Engineer: What is the target, and where does the binder sit on it?

Analyst: It is ThiS, a sulfur carrier protein from Eubacteriales. A 92-residue minibinder is modelled against its beta strands and neighbouring loops, reaching a helix at the edge of the site. Nothing here has been made or assayed, so all structures and binding effects are predictions.

Engineer: The target sequence is: MINVNGVPQEGCEGLSLSAVLTKLGYAESRIAVELNGQIIPRRKHLEQGVSDGDHLEVVTFVGGG

The starting binder is: SDFTKEAVRSIDPKNGIEALLAEIQGEGENAEFGFYLRLKNGRTEALMAFTAKELENEEEALKRFLEAAKKHNIDLEVAKKLFLEIIEKAKQ

The predicted pose of the binder on its target:
Amino acid sequence: MINVNGVPQEGCEGLSLSAVLTKLGYAESRIAVELNGQIIPRRKHLEQGVSDGDHLEVVTFVGGG
Amino acid sequence: SDFTKEAVRSIDPKNGIEALLAEIQGEGENAEFGFYLRLKNGRTEALMAFTAKELENEEEALKRFLEAAKKHNIDLEVAKKLFLEIIEKAKQ
């Protein structure tokens, strides 16, 4: 089980960060992602794996500024 | 290319802010510039984002950024320094 924005999520272990974001319905642009306090650049989302006990903070930038 | 810079300011008890962070993702006209807050409670919130086109008017973009920073009681000297560093990095 991982935690995303304070919410437990099942079925994410072993997926790439990109796959997790898609599974949870996040857009591919105008977001920032932290994994266990580390910023993960968007181009690395496909290679970054997610493990049991991980904490993700997914931040979306809404509106025109 | 991608770039991340963290600027840490003095803690503001009212807002519980641990750090102000900035990120550049992408290149050229597709570059995205994001600014966000890491909070003491372990959460991260968006502050403001800009496209490369929006940053063509650096003075207006800085004005908007500092207004957002002021609403969160962020030290404006720290905020301005980070903003200018990100802009300078984007030119490299």

Each candidate is compared with the parent, meaning the best design so far. What happens with binder Arg38 to Asn?

Analyst: Predicted affinity falls. In the binder's third strand, Arg38 forms a salt bridge with target Glu34 and a hydrogen bond to the backbone of target Gly37. The candidate cannot be placed reliably, and the shorter, neutral Asn probably cannot supply those links.

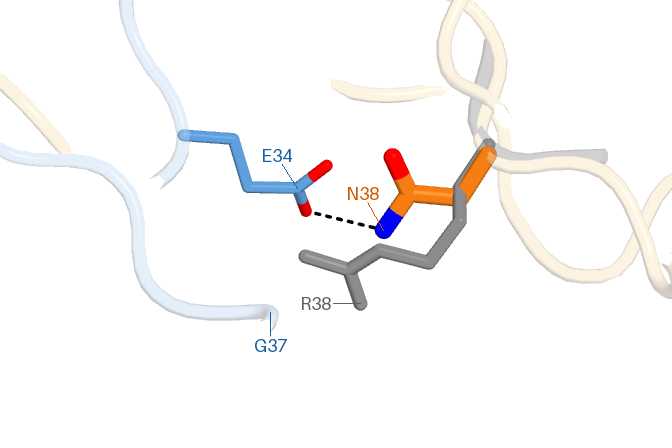
Binder Arg38 to Asn near target Glu34 and Gly37, with the old side chain gray, the new one orange and target residues blue. The close-ups each come from a single predicted structure, whose polar contacts are dashed; some don't hold up in repeat predictions, and the text doesn't count them.

Engineer: What about binder Arg64 to Tyr, in the second helix?

Analyst: It scores below the parent. Arg64 has no consistent target contact in the starting design, and the Tyr candidate's binding geometry is uncertain, so the contacts leave this loss unexplained.

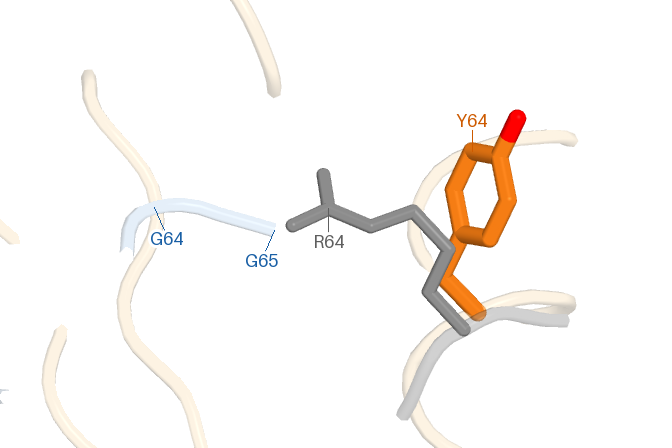
Binder Arg64 to Tyr, with target Gly64 and Gly65.

Engineer: And binder Ala46 to Met, in the fourth strand?

Analyst: That is expected to reduce affinity. The methyl group of Ala46 rests against target Phe61, whereas Met yields no dependable complex. There may be too little room beside the ring for a long side chain.

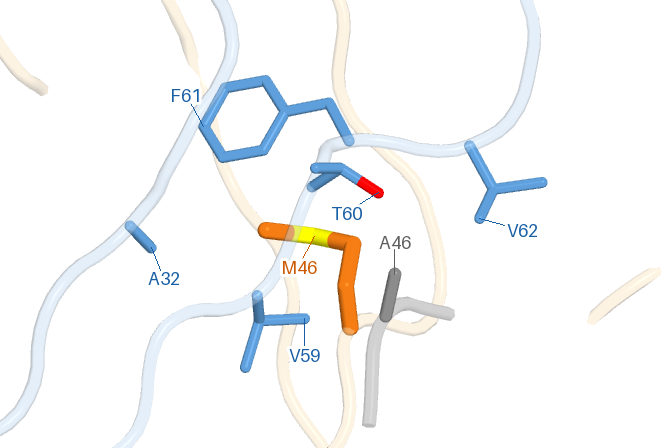
Binder Ala46 to Met, with target Ala32, Val59 and Phe61.

Engineer: How does binder Thr4 to Ile fare?

Analyst: It is predicted to diminish binding. Thr4, in the first strand, lies against target Ile39, and with Ile the binder's placement becomes uncertain. More hydrophobic surface might seem suitable there, so the old contact offers no clear explanation.

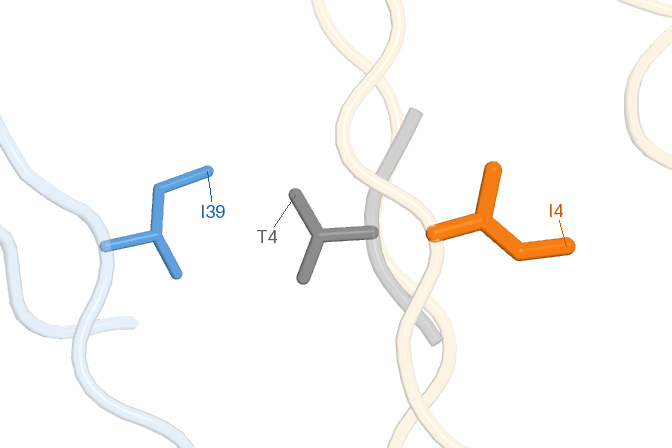
Binder Thr4 to Ile beside target Ile39.

Engineer: What does binder Ala49 to Leu do?

Analyst: Predicted affinity rises, and this candidate becomes the parent. Both side chains meet target Phe61 from the fourth strand, but Leu plausibly covers the ring better. The binder also shifts: its Glu6 gains a salt bridge with target Arg43 as its Asp2 loses one, and its Ala7 takes over from Thr4 against target Ile39. Binder Gln25 loses its hydrogen bond to the backbone of target Arg42.

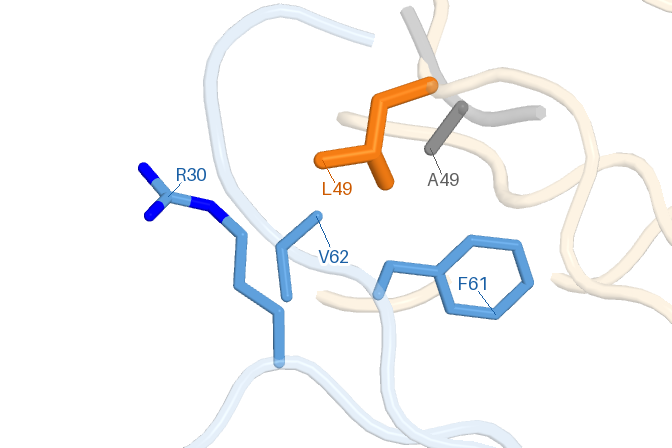
Binder Ala49 to Leu, with target Arg30, Phe61 and Val62.

Engineer: On that parent, what about binder Arg38 to His?

Analyst: The candidate scores below it. Arg38 pairs with target Glu34, while His gives no trustworthy arrangement. Like Asn, His is shorter and usually uncharged, which suggests that this acidic spot needs both reach and positive charge.

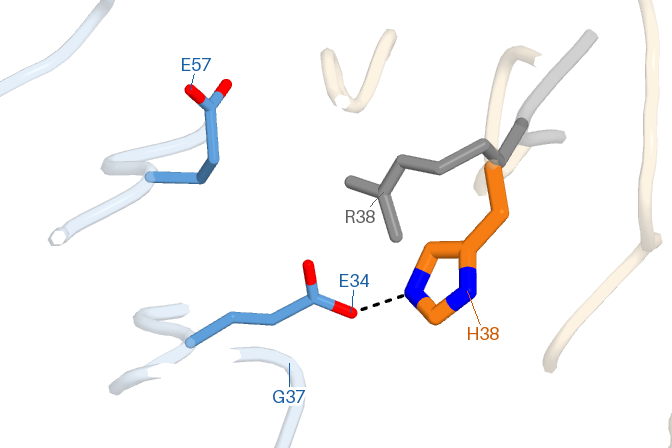
Binder Arg38 to His, with target Glu34, Gly37 and Glu57.

Engineer: And binder His72 to Lys?

Analyst: Predicted affinity falls sharply. His72 sits in the second helix without a regular target partner, and the candidate has no well-defined placement. An effect on the binder's own fold is possible, but the contacts do not reveal the cause.

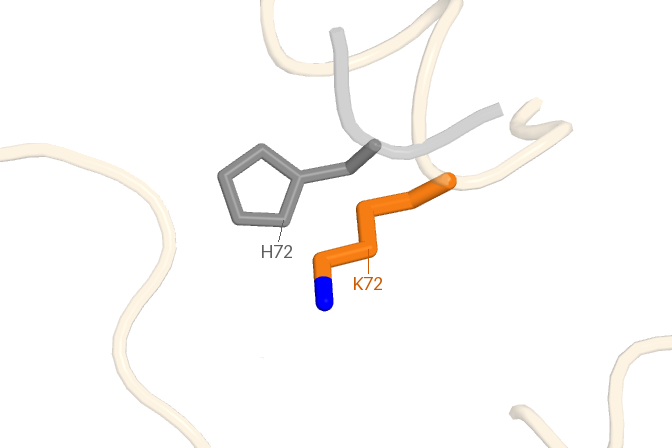
Binder His72 to Lys, with no target residue close enough to draw.

Engineer: What follows from binder Glu32 to Asp?

Analyst: It is expected to reduce affinity. From the third strand, Glu32 lies against target Arg30 and forms a salt bridge with it. Asp keeps the charge but loses the contact, presumably because it is one carbon shorter. A new contact between binder Arg9 and target Ile39 apparently does not compensate.

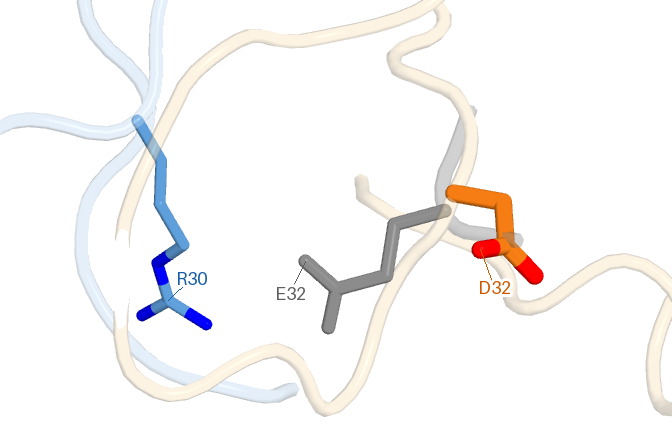
Binder Glu32 to Asp near target Arg30.

Engineer: How about binder Glu23 to Leu, in the second strand?

Analyst: This replacement is predicted to boost binding and is carried forward. Glu23 only grazes target Arg42, and Leu makes no lasting target contact, so the contacts do not account for the gain. Leu may simply suit the strand better.

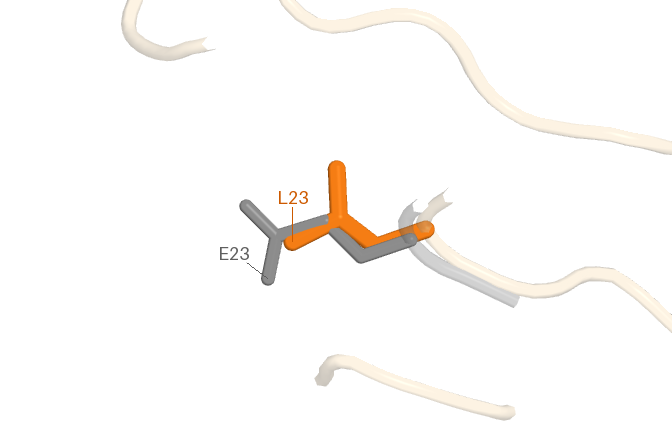
Binder Glu23 to Leu, with no target residue within drawing distance.

Engineer: What if binder Leu49 goes to Phe?

Analyst: It scores about level with the parent, so Leu stays. Leu touches target Arg30 and Phe61, while Phe keeps only Arg30, and binder Ile24 loses contact with target Ala32. The larger ring seems to offer no net advantage.

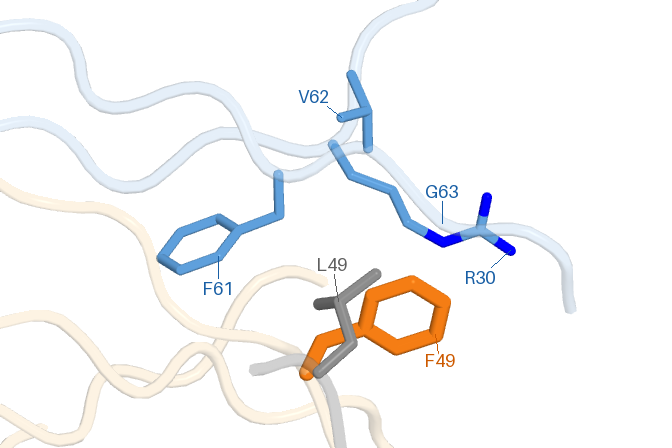
Binder Leu49 to Phe, with target Arg30, Phe61, Val62 and Gly63.

Engineer: And binder Ala7 to Leu, in the first strand?

Analyst: That scores above the parent and replaces it. Either residue contacts target Ile39, but Leu offers more nonpolar surface, which may explain the gain. Binder Glu6 adds a salt bridge with target Lys44, binder Leu23 reaches target Pro41, and binder Ile24 forms a backbone hydrogen bond with target Arg42. Packing is lost between binder Glu6 and target Arg43, and between binder Leu20 and target Ile39.

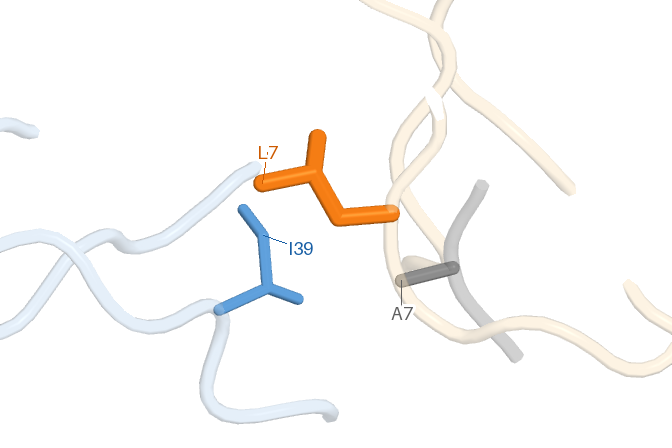
Binder Ala7 to Leu beside target Ile39.

Engineer: What about binder Leu7 to Ala, Leu21 to Met and Leu23 to Phe together?

Analyst: The combination is expected to enhance affinity, and all three enter the parent. Where Leu23 met target Pro41, Phe23 lies against target Ala32, Ile39 and Phe61, a hydrophobic patch well suited to a ring. Met21, also in the second strand, brushes target Glu34 where Leu had no stable partner, and Ala7 leaves target Ile39.

The binder moves too, trading its Glu6 contacts for Asp2 contacts with target Pro41 and Arg43, including a salt bridge to the latter. This candidate alone cannot assign credit among the replacements.

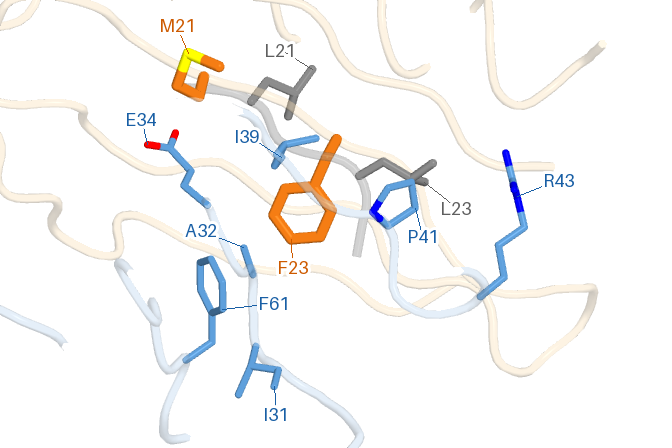
Binder Leu23 to Phe and Leu21 to Met, with target Ala32, Glu34, Ile39, Pro41 and Phe61.

Engineer: How do binder Ala46 to Pro, Leu49 to Ala and Glu85 to Lys fare as a set?

Analyst: They score far below the parent. Pro46 touches target Val59 as well as Phe61, while Ala49 keeps target Phe61 but loses Arg30. Position 85, in the third helix, has no persistent target contact either way. Binder Asp2, Thr4 and Glu32 also lose their packing against target Pro41, Ile39 and Ser29, respectively. Pro could distort the strand and Ala could leave a gap, but their effects are not separated.

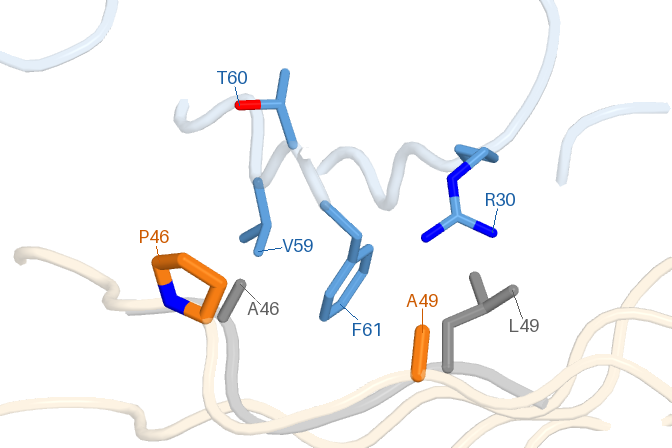
Binder Leu49 to Ala and Ala46 to Pro, with target Arg30, Val59, Thr60 and Phe61.

Engineer: What does binder Ala46 to Leu do by itself?

Analyst: Predicted affinity falls steeply. Ala fits against target Phe61, whereas Leu leaves the complex poorly defined. As with Met, crowding is a likely reason.

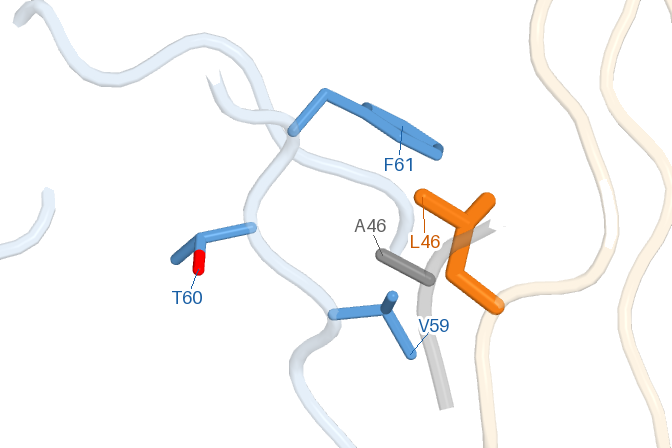
Binder Ala46 to Leu, with target Val59, Thr60 and Phe61.

Engineer: And binder Phe23 to Leu?

Analyst: It is predicted to diminish binding. Leu gives up the ring's contacts with target Ala32, Ile39 and Phe61, and only skims target Arg42. The binder shifts, with its Glu6 replacing Asp2 at target Arg43, its Ala7 meeting target Ile39, and its Arg9 bonding to the backbone of target Gly37. This isolates position 23 and supports a contribution from Phe in the earlier combination.

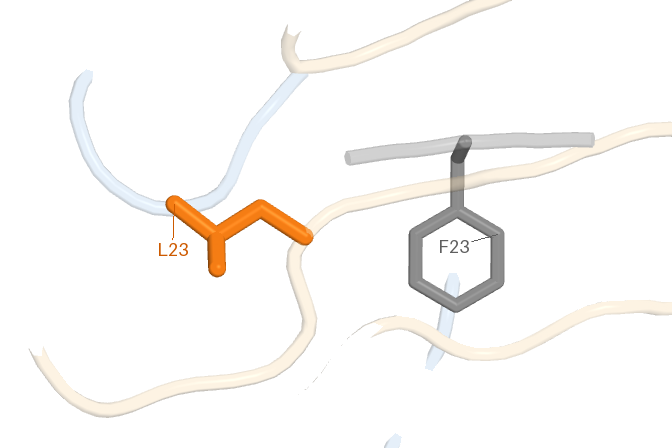
Binder Phe23 to Leu, with the old binder laid onto the new pose and no target residue near enough to draw.

Engineer: What about binder Ala46 to Ile?

Analyst: That is expected to reduce affinity greatly. The Ala contact with target Phe61 gives way to an uncertain placement. Ile generally suits strands, so its bulk is the more plausible problem.

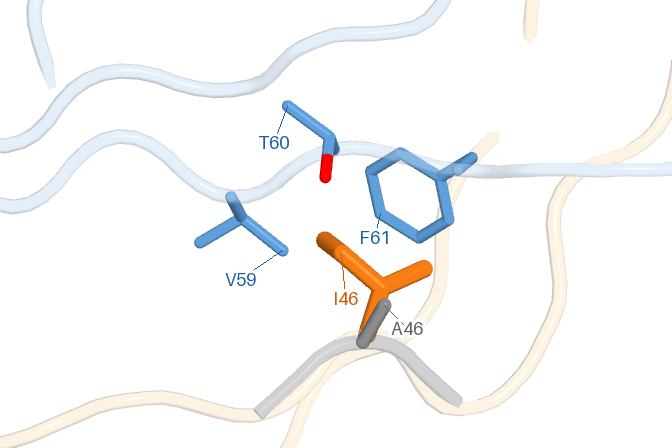
Binder Ala46 to Ile, laid onto the parent's pose, with target Val59, Thr60 and Phe61.

Engineer: How does binder Leu49 to Pro compare?

Analyst: It scores far below the parent. Pro retains target Phe61 but loses Arg30. Binder Glu32 loses target Ser29 and its salt bridge with target Arg42, and binder Asp2 leaves target Pro41, although binder Tyr36 and Arg43 gain target Phe61 and Gly6, respectively. Pro lacks a backbone amide hydrogen and may disturb the strand.

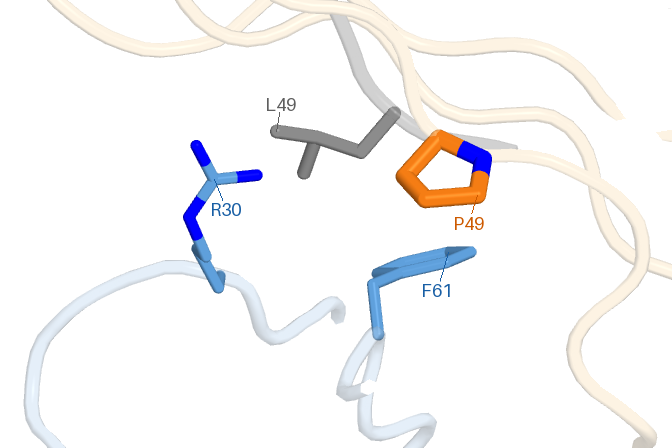
Binder Leu49 to Pro, with target Arg30 and Phe61.

Engineer: And binder Glu32 to Thr, Arg43 to Lys and Leu49 to Trp together?

Analyst: Predicted affinity falls a long way. In the parent, binder Glu32 engages target Ser29, Arg30 and Arg42, binder Arg43 bonds to target Asn5 and Glu57, and binder Leu49 meets target Arg30 and Phe61. The candidate has no reliable bound arrangement. Thr removes a charge, Lys offers fewer hydrogen bonds and Trp adds bulk, but none can be blamed individually.

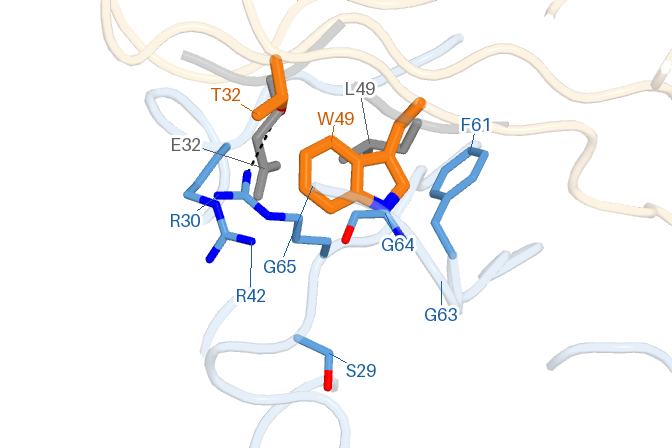
Binder Leu49 to Trp and Glu32 to Thr, with target Ser29, Arg30, Arg42 and Phe61.

Engineer: Which design ranks highest overall?

Analyst: The one that differs from the start by Leu21 to Met, Glu23 to Phe and Ala49 to Leu. It scores far above the start, and its interface is predicted with confidence.

Its sequence is: SDFTKEAVRSIDPKNGIEALMAFIQGEGENAEFGFYLRLKNGRTEALMLFTAKELENEEEALKRFLEAAKKHNIDLEVAKKLFLEIIEKAKQ

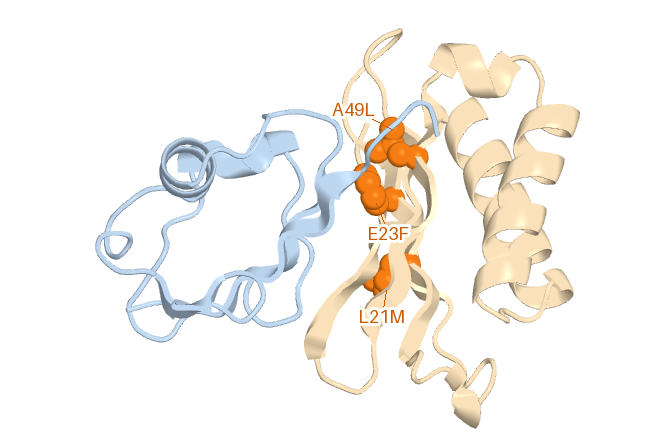
The whole final complex, with the target pale blue, the binder pale orange and side chains that differ from the start as orange spheres.

Engineer: So what does this target want from a binder?

Analyst: The predictions favor a hydrophobic centre with carefully sized side chains. At binder position 23 that means Phe, spanning target Ala32, Ile39 and Phe61. Position 49 suits Leu against target Arg30 and Phe61, with Phe about equal, while position 46 favors a small Ala beside target Phe61.

Around that centre they favor long charged side chains: binder Arg38 for target Glu34, and binder Glu32 for target Arg30 and Arg42. Binder Thr4 is preferred to Ile beside target Ile39. Binder Asp2, Gln25, Tyr36, Arg43 and Thr44 add modelled polar contacts, though no single replacement probes them.

The predictions argue against bulk at binder position 46, Pro in the fourth strand, and shortening positions 32 or 38. They also favor keeping binder Arg64, which reaches the backbone of target Gly64 in the final model, and binder His72, even though it has no evident partner on the target.